A nanobody against a treble-clef zinc-finger domain: reading an interface one change at a time

This target site poses a mixed chemical problem. Part of it is greasy, built from valine, isoleucine and proline. Right beside that, a helix carries a row of glutamates, with arginine and aspartate close by. A binder has to cover the greasy part with side chains that fit, and answer the charged part with opposite charges and hydrogen bonds.

The target is the C-terminal treble-clef zinc-finger domain-containing protein of the elongation factor G-binding protein family, from Micrococcales. The binder is a nanobody, a single antibody domain that grips mainly through three loops, CDR1 to CDR3. Residues are counted straight along each chain, not by an antibody numbering scheme.

Target sequence: MQPLSEKTIRSAFVNASRSETKKLTLPENFATLDWENLEYLGWRDPKMPQRGYLVHSNAAGQTRALLLRSADGTRKRSSLAMCDMCRDVNIPCYVGVFSTRRAGQPGRDGDTLGTMICSNFECSTNVRIPPPKNAIYPDPMVVVAERIELLDERVNSFIGRV
Starting nanobody: QVQLQESGGGLVQAGGSLKLSCTASGLLFEHYVFGWFRQIARKKREFVASILRGGRYTNYLDSVKGRFIISRDDAKNTLYLQMNSLKPEDTAVYYCAAVNYLGRNDYDEEDNYWGQGTQVTVSS

Predicted structure:
Amino acid sequence: MQPLSEKTIRSAFVNASRSETKKLTLPENFATLDWENLEYLGWRDPKMPQRGYLVHSNAAGQTRALLLRSADGTRKRSSLAMCDMCRDVNIPCYVGVFSTRRAGQPGRDGDTLGTMICSNFECSTNVRIPPPKNAIYPDPMVVVAERIELLDERVNSFIGRV
Amino acid sequence: QVQLQESGGGLVQAGGSLKLSCTASGLLFEHYVFGWFRQIARKKREFVASILRGGRYTNYLDSVKGRFIISRDDAKNTLYLQMNSLKPEDTAVYYCAAVNYLGRNDYDEEDNYWGQGTQVTVSS
């Protein structure tokens, strides 16, 4: 995705108050992010560890961000646990259970959505790990390309349902 | 137990069409990549077609490209091969195969799941 400024990120939230976006702490590695290899930017607030943030730019250049709440922080999961965003990756990841308020009036009425996302928001890294060789697929990098496209689509779809 | 079962084979005249099916059980279908292979008598199995998860990416043996169409219906746990413009050289036992890369680092062809095969015979 294209590099985003702090100002753009804070103004992109669809489900957070101005107070919540002003109190947001950027990820510790913000200055060194590899934006070209991110389908979304996700992080846990360094100061408020039960808060998570997810920022995505769609193909139309529209940037939207979500405030997420983690139930009880990071917890370990079995290798069979599946992230709702990156799915079907070779490397097991620990997933967190997150909730997010819906945008607009439904969210003010208390409506939320739940999802499971890799606990450290490492989905963009995980989809880039090529699978082992197999005669069923021609080039492992085609599998990586498919995973990248599906990750982008799933993140966009989830934000759209908020 | 994972089980793959092919059906839809038979005898057809050259230029005809057949549609093969492979029904899968004992697996989470959406987590698998599927392929069709064929074996001509006393030869090594050869790759025919594959379809990745989500159905977006497909690959074909050059000699069948444009004649065969692989598809998957994840809701029905079924893989398909539509075979059009059949030639006598397409005569073989057709196998479906599946591989899963969730939580595994070391896959090869010997780790694939295989069906028992269905005979396709194309007469001239």

Structures and outcomes alike are computed, not measured: each verdict is a model's estimate of binding, read from its own predicted interface.

In the starting model, the binder's V33, F37, F47, S50 and V99 gather around the target's I136. In CDR2, L52 and Y57 rest on V142 and E146 of the target helix, R56 forms salt bridges with E149 and E153, and R53 pairs with D88 while sitting near the like-charged R147. In CDR3, Y101 lies against P131, Y137, V143 and R147, and N112 hydrogen-bonds to N134. Each variant below alters the best design so far, and replaces it only if predicted to bind better.

Would S50->I/G103->N, one change in CDR2 and one in CDR3, be a gain or a loss for binding to the target? A loss, by prediction, so the best design so far stays. The binder's S50 hydrogen-bonds to the backbone of I136 and rests against that residue, while G103 only grazes N90. The model can't place the new side chains reliably. Isoleucine's side chain cannot hydrogen-bond, which may be part of the cost, but the two changes are not separated here.

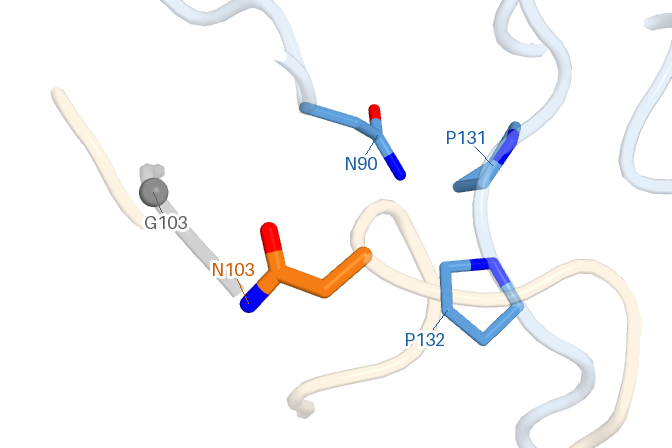
G103->N beside the target's N90, P131 and P132, with the variant laid onto the earlier design's pose; the old side chain is gray, the new one orange and the target's residues blue. These views use one predicted model apiece and draw its polar contacts as dashes; a bond that most other predictions lack is treated as absent in the text.

Could you say whether G35->E, in CDR1, is a favourable change for binding the target? No, it is predicted to be unfavourable, and the best design so far is kept. G35 has no side chain and just brushes I136. Glutamate brings bulk and a negative charge towards a greasy residue, a likely mismatch, though its modelled position is uncertain.

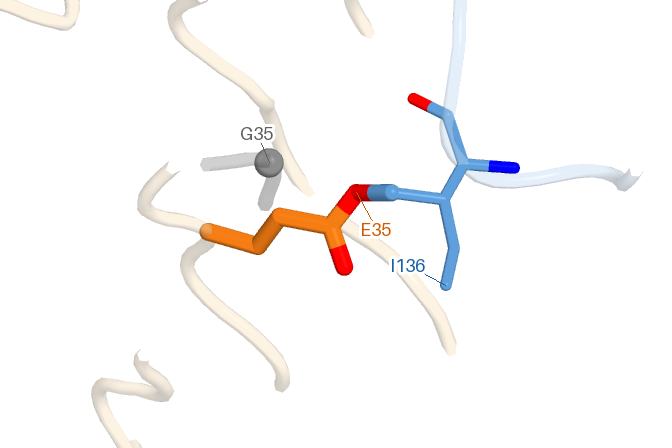
G35->E near the target's I136.

Does S50->R/R53->S, both in CDR2, reduce the binder's affinity for the target? Yes, predicted affinity seems to decrease, and nothing is carried forward. The old S50 bonds to the backbone of I136, and the old R53 forms a salt bridge with D88. Neither replacement gets a dependable position. Serine has no charge to offer D88, which may explain some of the loss; the share due to R50 can't be told.

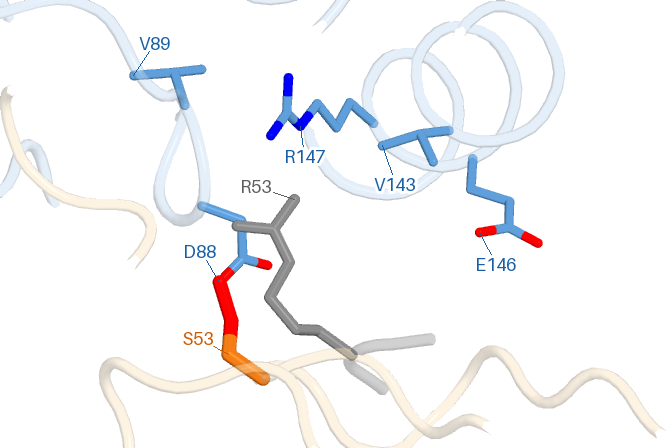
R53->S near the target's D88, V89, V143, E146 and R147.

Would L102->Y, in CDR3, be a gain or a loss? Neither one: the prediction is about level, and the best design so far stands. L102 lightly touches D88 and V89, whereas Y102 rests on M82, R87 and D88. The contacts look fuller, yet they don't show why this brings no predicted benefit.

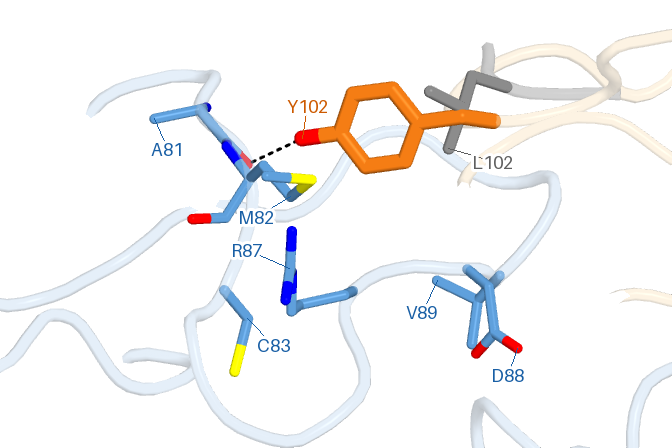
L102->Y near the target's A81, M82, C83, R87, D88 and V89.

Is R104->F/N112->L, a pair in CDR3, favourable for binding? No, unfavourable by prediction, and the pair is dropped. R104 has no lasting contact with the target, but N112 hydrogen-bonds to N134. Leucine's side chain cannot make such a bond, a plausible reason for the loss. The new side chains are not confidently placed, and F104 may also contribute.

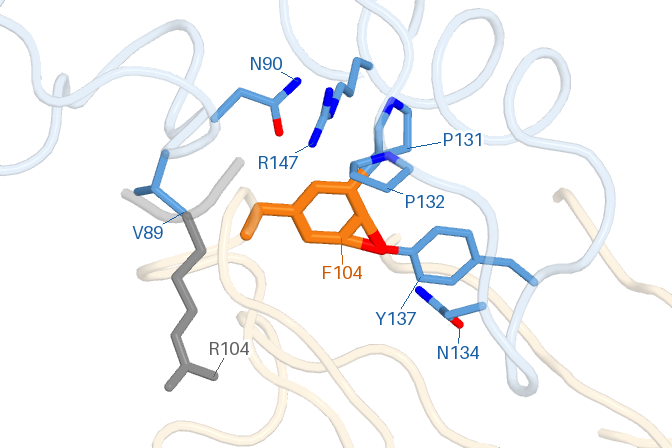
R104->F near the target's V89, N90, P131, P132, N134, Y137 and R147.

Does Y101->F/N112->I, again in CDR3, reduce affinity? Yes, predicted affinity seems to decrease, so the best design so far is unchanged. Y101 lies against P131, Y137, V143 and R147, and N112 holds its bond to N134. Isoleucine, like leucine, has no side-chain group for that bond. The model is unsure of both new side chains, and the pair alone cannot say which one matters.

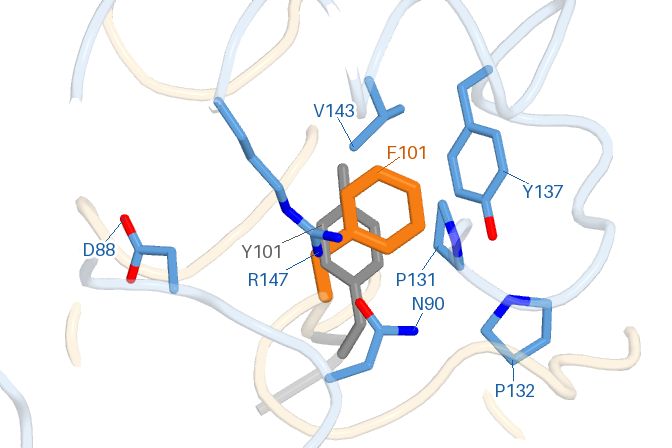
Y101->F near the target's D88, N90, P131, P132, Y137, V143 and R147, with the variant laid onto the earlier design's pose.

Would Y101->F on its own be a gain or a loss? A gain, by prediction, and it becomes the best design so far. F101 keeps all four of the tyrosine's contacts and adds N90. Elsewhere, H31 gains a hydrogen bond to R87, and Y57 now rests on E149 too. The tyrosine's hydroxyl had no listed hydrogen bond to the target, so removing it probably costs little. This also casts suspicion on N112->I in the previous pair.

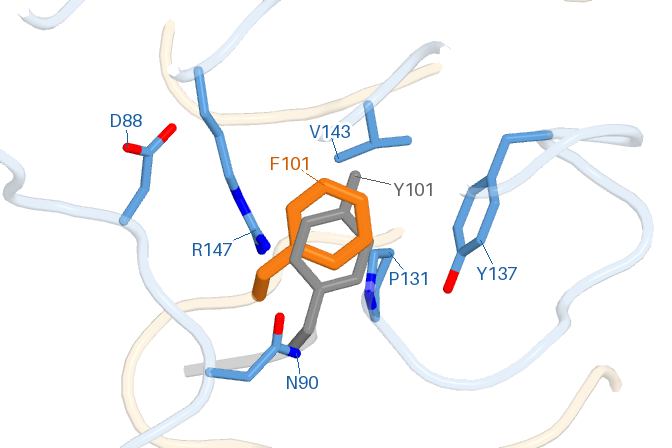
Y101->F near the target's D88, N90, P131, Y137, V143 and R147.

Is A97->F/N105->S, in CDR3, a favourable change? No, it is strongly unfavourable by prediction, and it is not kept. A97 skims I136, and N105 skims N90 and P132. Phenylalanine is far larger than alanine, so crowding is a possible cause. The modelled positions are unreliable, and the two changes are not tested apart.

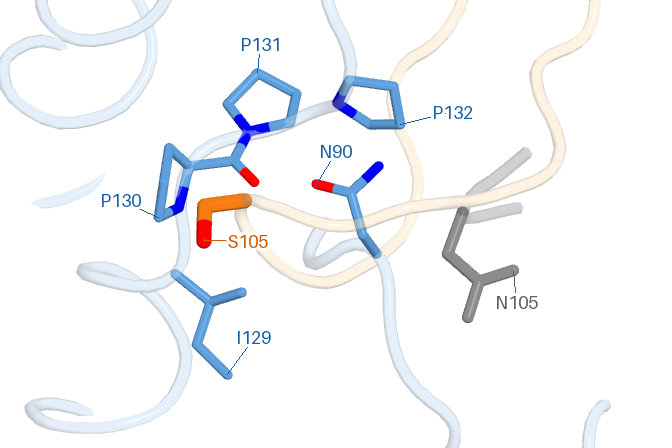
N105->S near the target's N90, I129, P130, P131 and P132, with the variant laid onto the earlier design's pose.

Does R56->L/D106->G, one change in CDR2 and one in CDR3, reduce affinity? Yes, predicted affinity seems to decrease, and the best design so far remains. R56 forms salt bridges with E149 and E153; D106 makes only slight contact with P132. Leucine is uncharged and cannot replace those salt bridges, the likelier source of the loss, although neither new residue is placed with confidence.

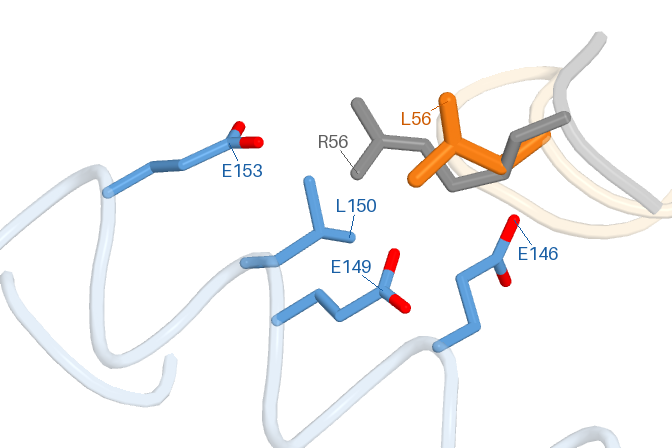
R56->L near the target's E146, E149, L150 and E153.

Would G54->S/N100->F, in CDR2 and CDR3, be a gain or a loss? A gain, by prediction, and both changes are carried forward. Neither original residue has a stable contact with the target. S54 now rests on E146 and hydrogen-bonds to it, through its backbone as well as its side chain. F100 still finds no stable partner. A small polar side chain suits a glutamate, so S54 is the better-supported explanation, but not a proven one.

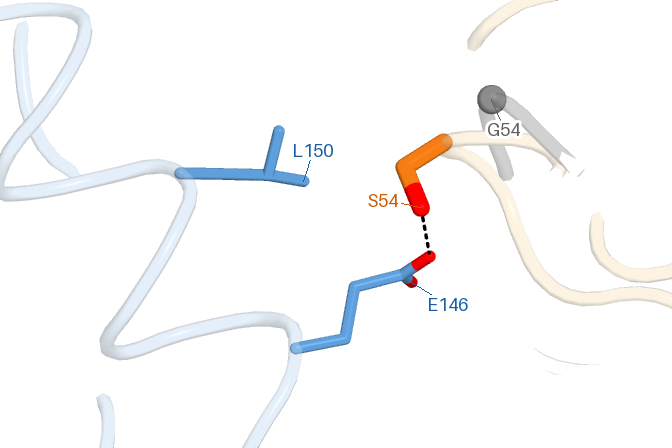
G54->S near the target's E146 and L150.

Is L102->Y/N112->I, in CDR3, favourable? No, unfavourable by prediction, so neither is kept. Y102 rests on V89, where L102 had grazed V89 and N90. I112 loses the hydrogen bond to N134 and merely brushes A135 and I136, while F101 lets go of Y137. Since L102->Y alone was about level in an earlier design, the lost bond at 112 is the likelier cost.

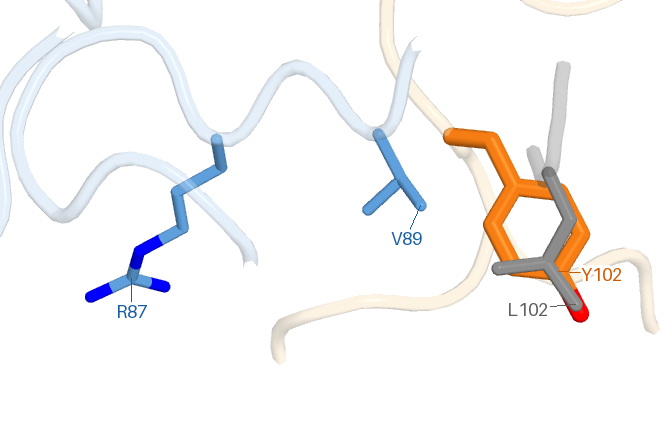
L102->Y near the target's R87 and V89, with the old binder laid onto the new pose.

Does D108->T, in CDR3, reduce affinity? No, predicted affinity seems steady, and the best design so far stays. D108 only grazes K133 and N134, and T108 has no lasting contact. There was probably little here to lose.

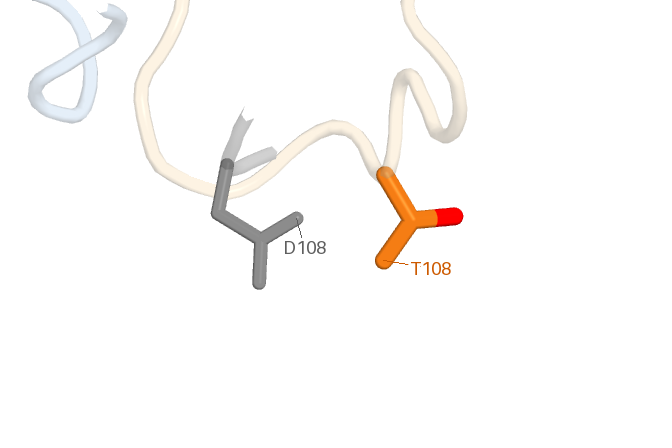
D108->T, with the old binder laid onto the new pose; no target residue is close enough to be drawn.

Would G35->F/Y107->F, in CDR1 and CDR3, be a gain or a loss? A large loss, by prediction, and the pair is discarded. The whole pose shifts. F35 rests on Y137 and P138, but F107 no longer holds P132, S50 loses both its bond and its contact with I136, and F37 leaves A135. New contacts from L52 to P138, F100 to M82 and L102 to V143 don't make up for this. A bulky ring in place of glycine may drive the shift, though Y107->F came with it.

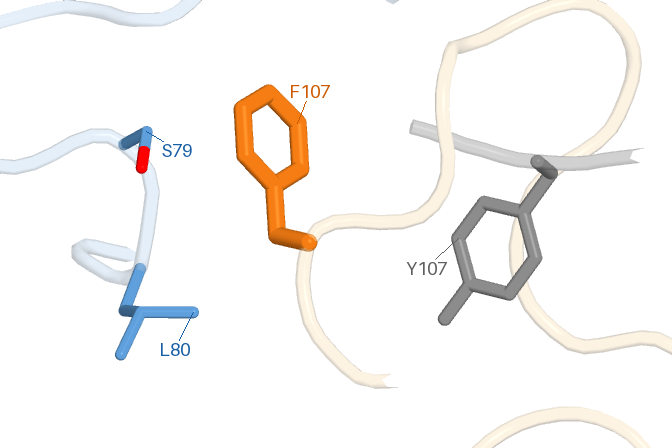
Y107->F near the target's S79 and L80, with the old binder laid onto the new pose.

Is H31->R/D108->G, in CDR1 and CDR3, favourable? It is predicted to be neutral, neither favourable nor harmful, so the best design so far is retained. R31 still rests on M82, as H31 did, and G108 gives up only the faint touches on K133 and N134. With the main contact preserved, a level result is unsurprising.

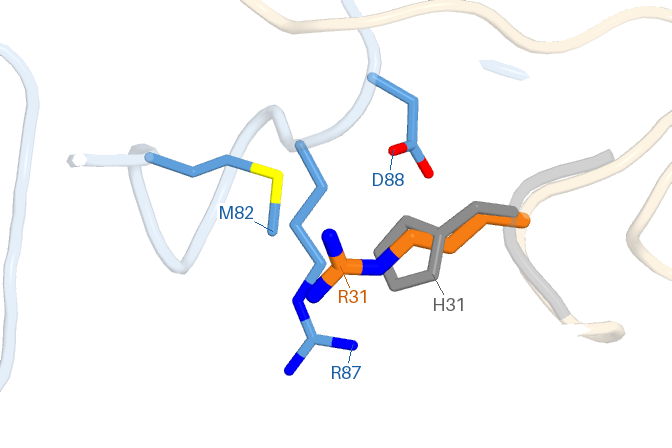
H31->R near the target's M82, R87 and D88.

Does G103->N, alone this time, reduce affinity? No, predicted affinity seems steady, and the glycine is kept. G103 lightly touches V89, N90 and I91; N103 holds none of them steadily. In the very first pair, then, S50->I was probably the costlier half, although the surrounding design has since changed.

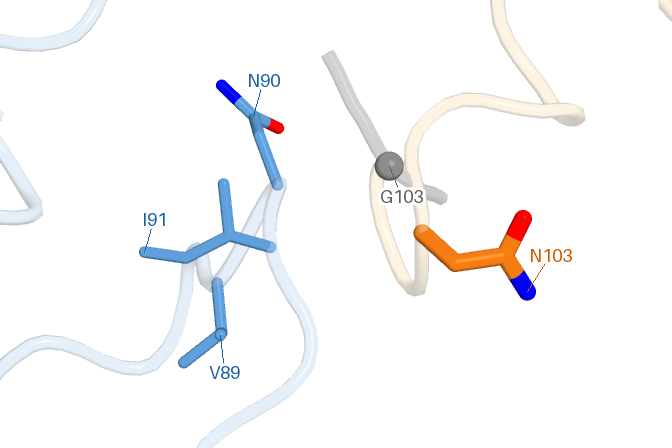
G103->N near the target's V89, N90 and I91.

Would V33->I/A97->S, in CDR1 and CDR3, be a gain or a loss? A gain, by prediction, and the pair joins the best design so far. V33 only skims I136, while I33 rests on I136, Y137 and V143. S97 touches I136 more lightly than A97 did. F101 also gains P132, and N105 gains a hydrogen bond to N90. The slightly larger greasy side chain at 33 probably helps, but the pair was not split.

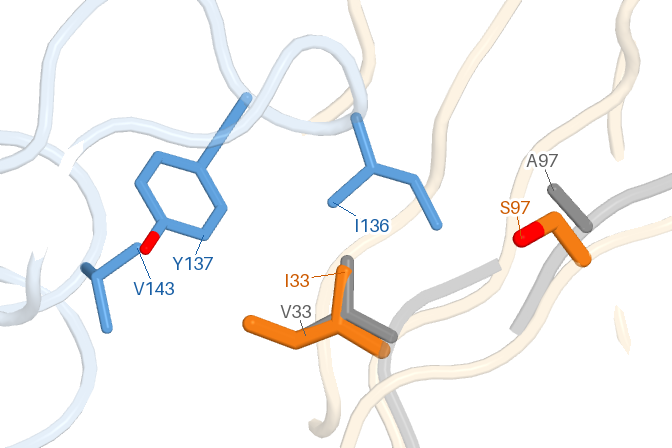
V33->I/A97->S near the target's I136, Y137 and V143.

That was the last variant. The overall best design carries Y101->F, G54->S/N100->F and V33->I/A97->S, and is predicted to bind far better than the start. The model is moderately confident in its interface.

Final nanobody: QVQLQESGGGLVQAGGSLKLSCTASGLLFEHYIFGWFRQIARKKREFVASILRSGRYTNYLDSVKGRFIISRDDAKNTLYLQMNSLKPEDTAVYYCSAVFFLGRNDYDEEDNYWGQGTQVTVSS

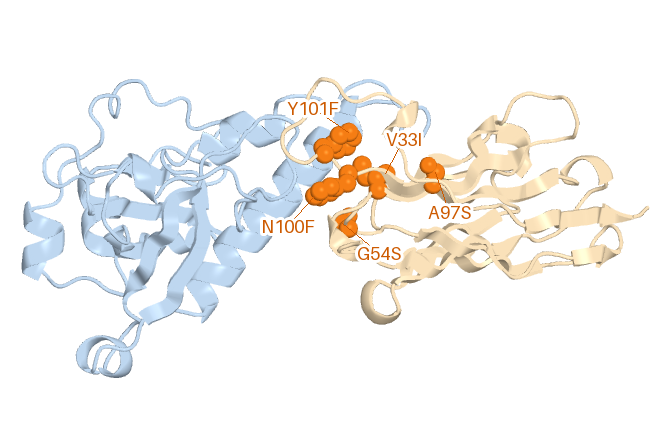
The whole final complex, with the target pale blue, the binder pale orange and the side chains that differ from the start as orange spheres.

What does this target want from a binder? Around I136, the predictions favor greasy side chains at 33, 37, 47 and 99, with isoleucine at 33, and a serine at 50 that bonds to the I136 backbone. Both replacements at 50 lose, though always in company. Position 35 is best left as glycine: glutamate loses alone, and phenylalanine loses heavily within a pair. Position 97 seems to want a small residue.

Along the glutamate helix, they favor arginine at 56 for E149 and E153, and a small polar serine at 54 for E146. Arginine at 53 suits D88. In CDR3, a flat, greasy phenylalanine at 101 serves the P131, P132 and Y137 area, and asparagine at 112 should stay to bond with N134; every greasy replacement there loses, though never tested alone. Positions 102, 103 and 108 look more forgiving. Above all, avoid bulk where glycine or alanine sits close to the target, and avoid trading a paired charge or a hydrogen bond for a greasy side chain.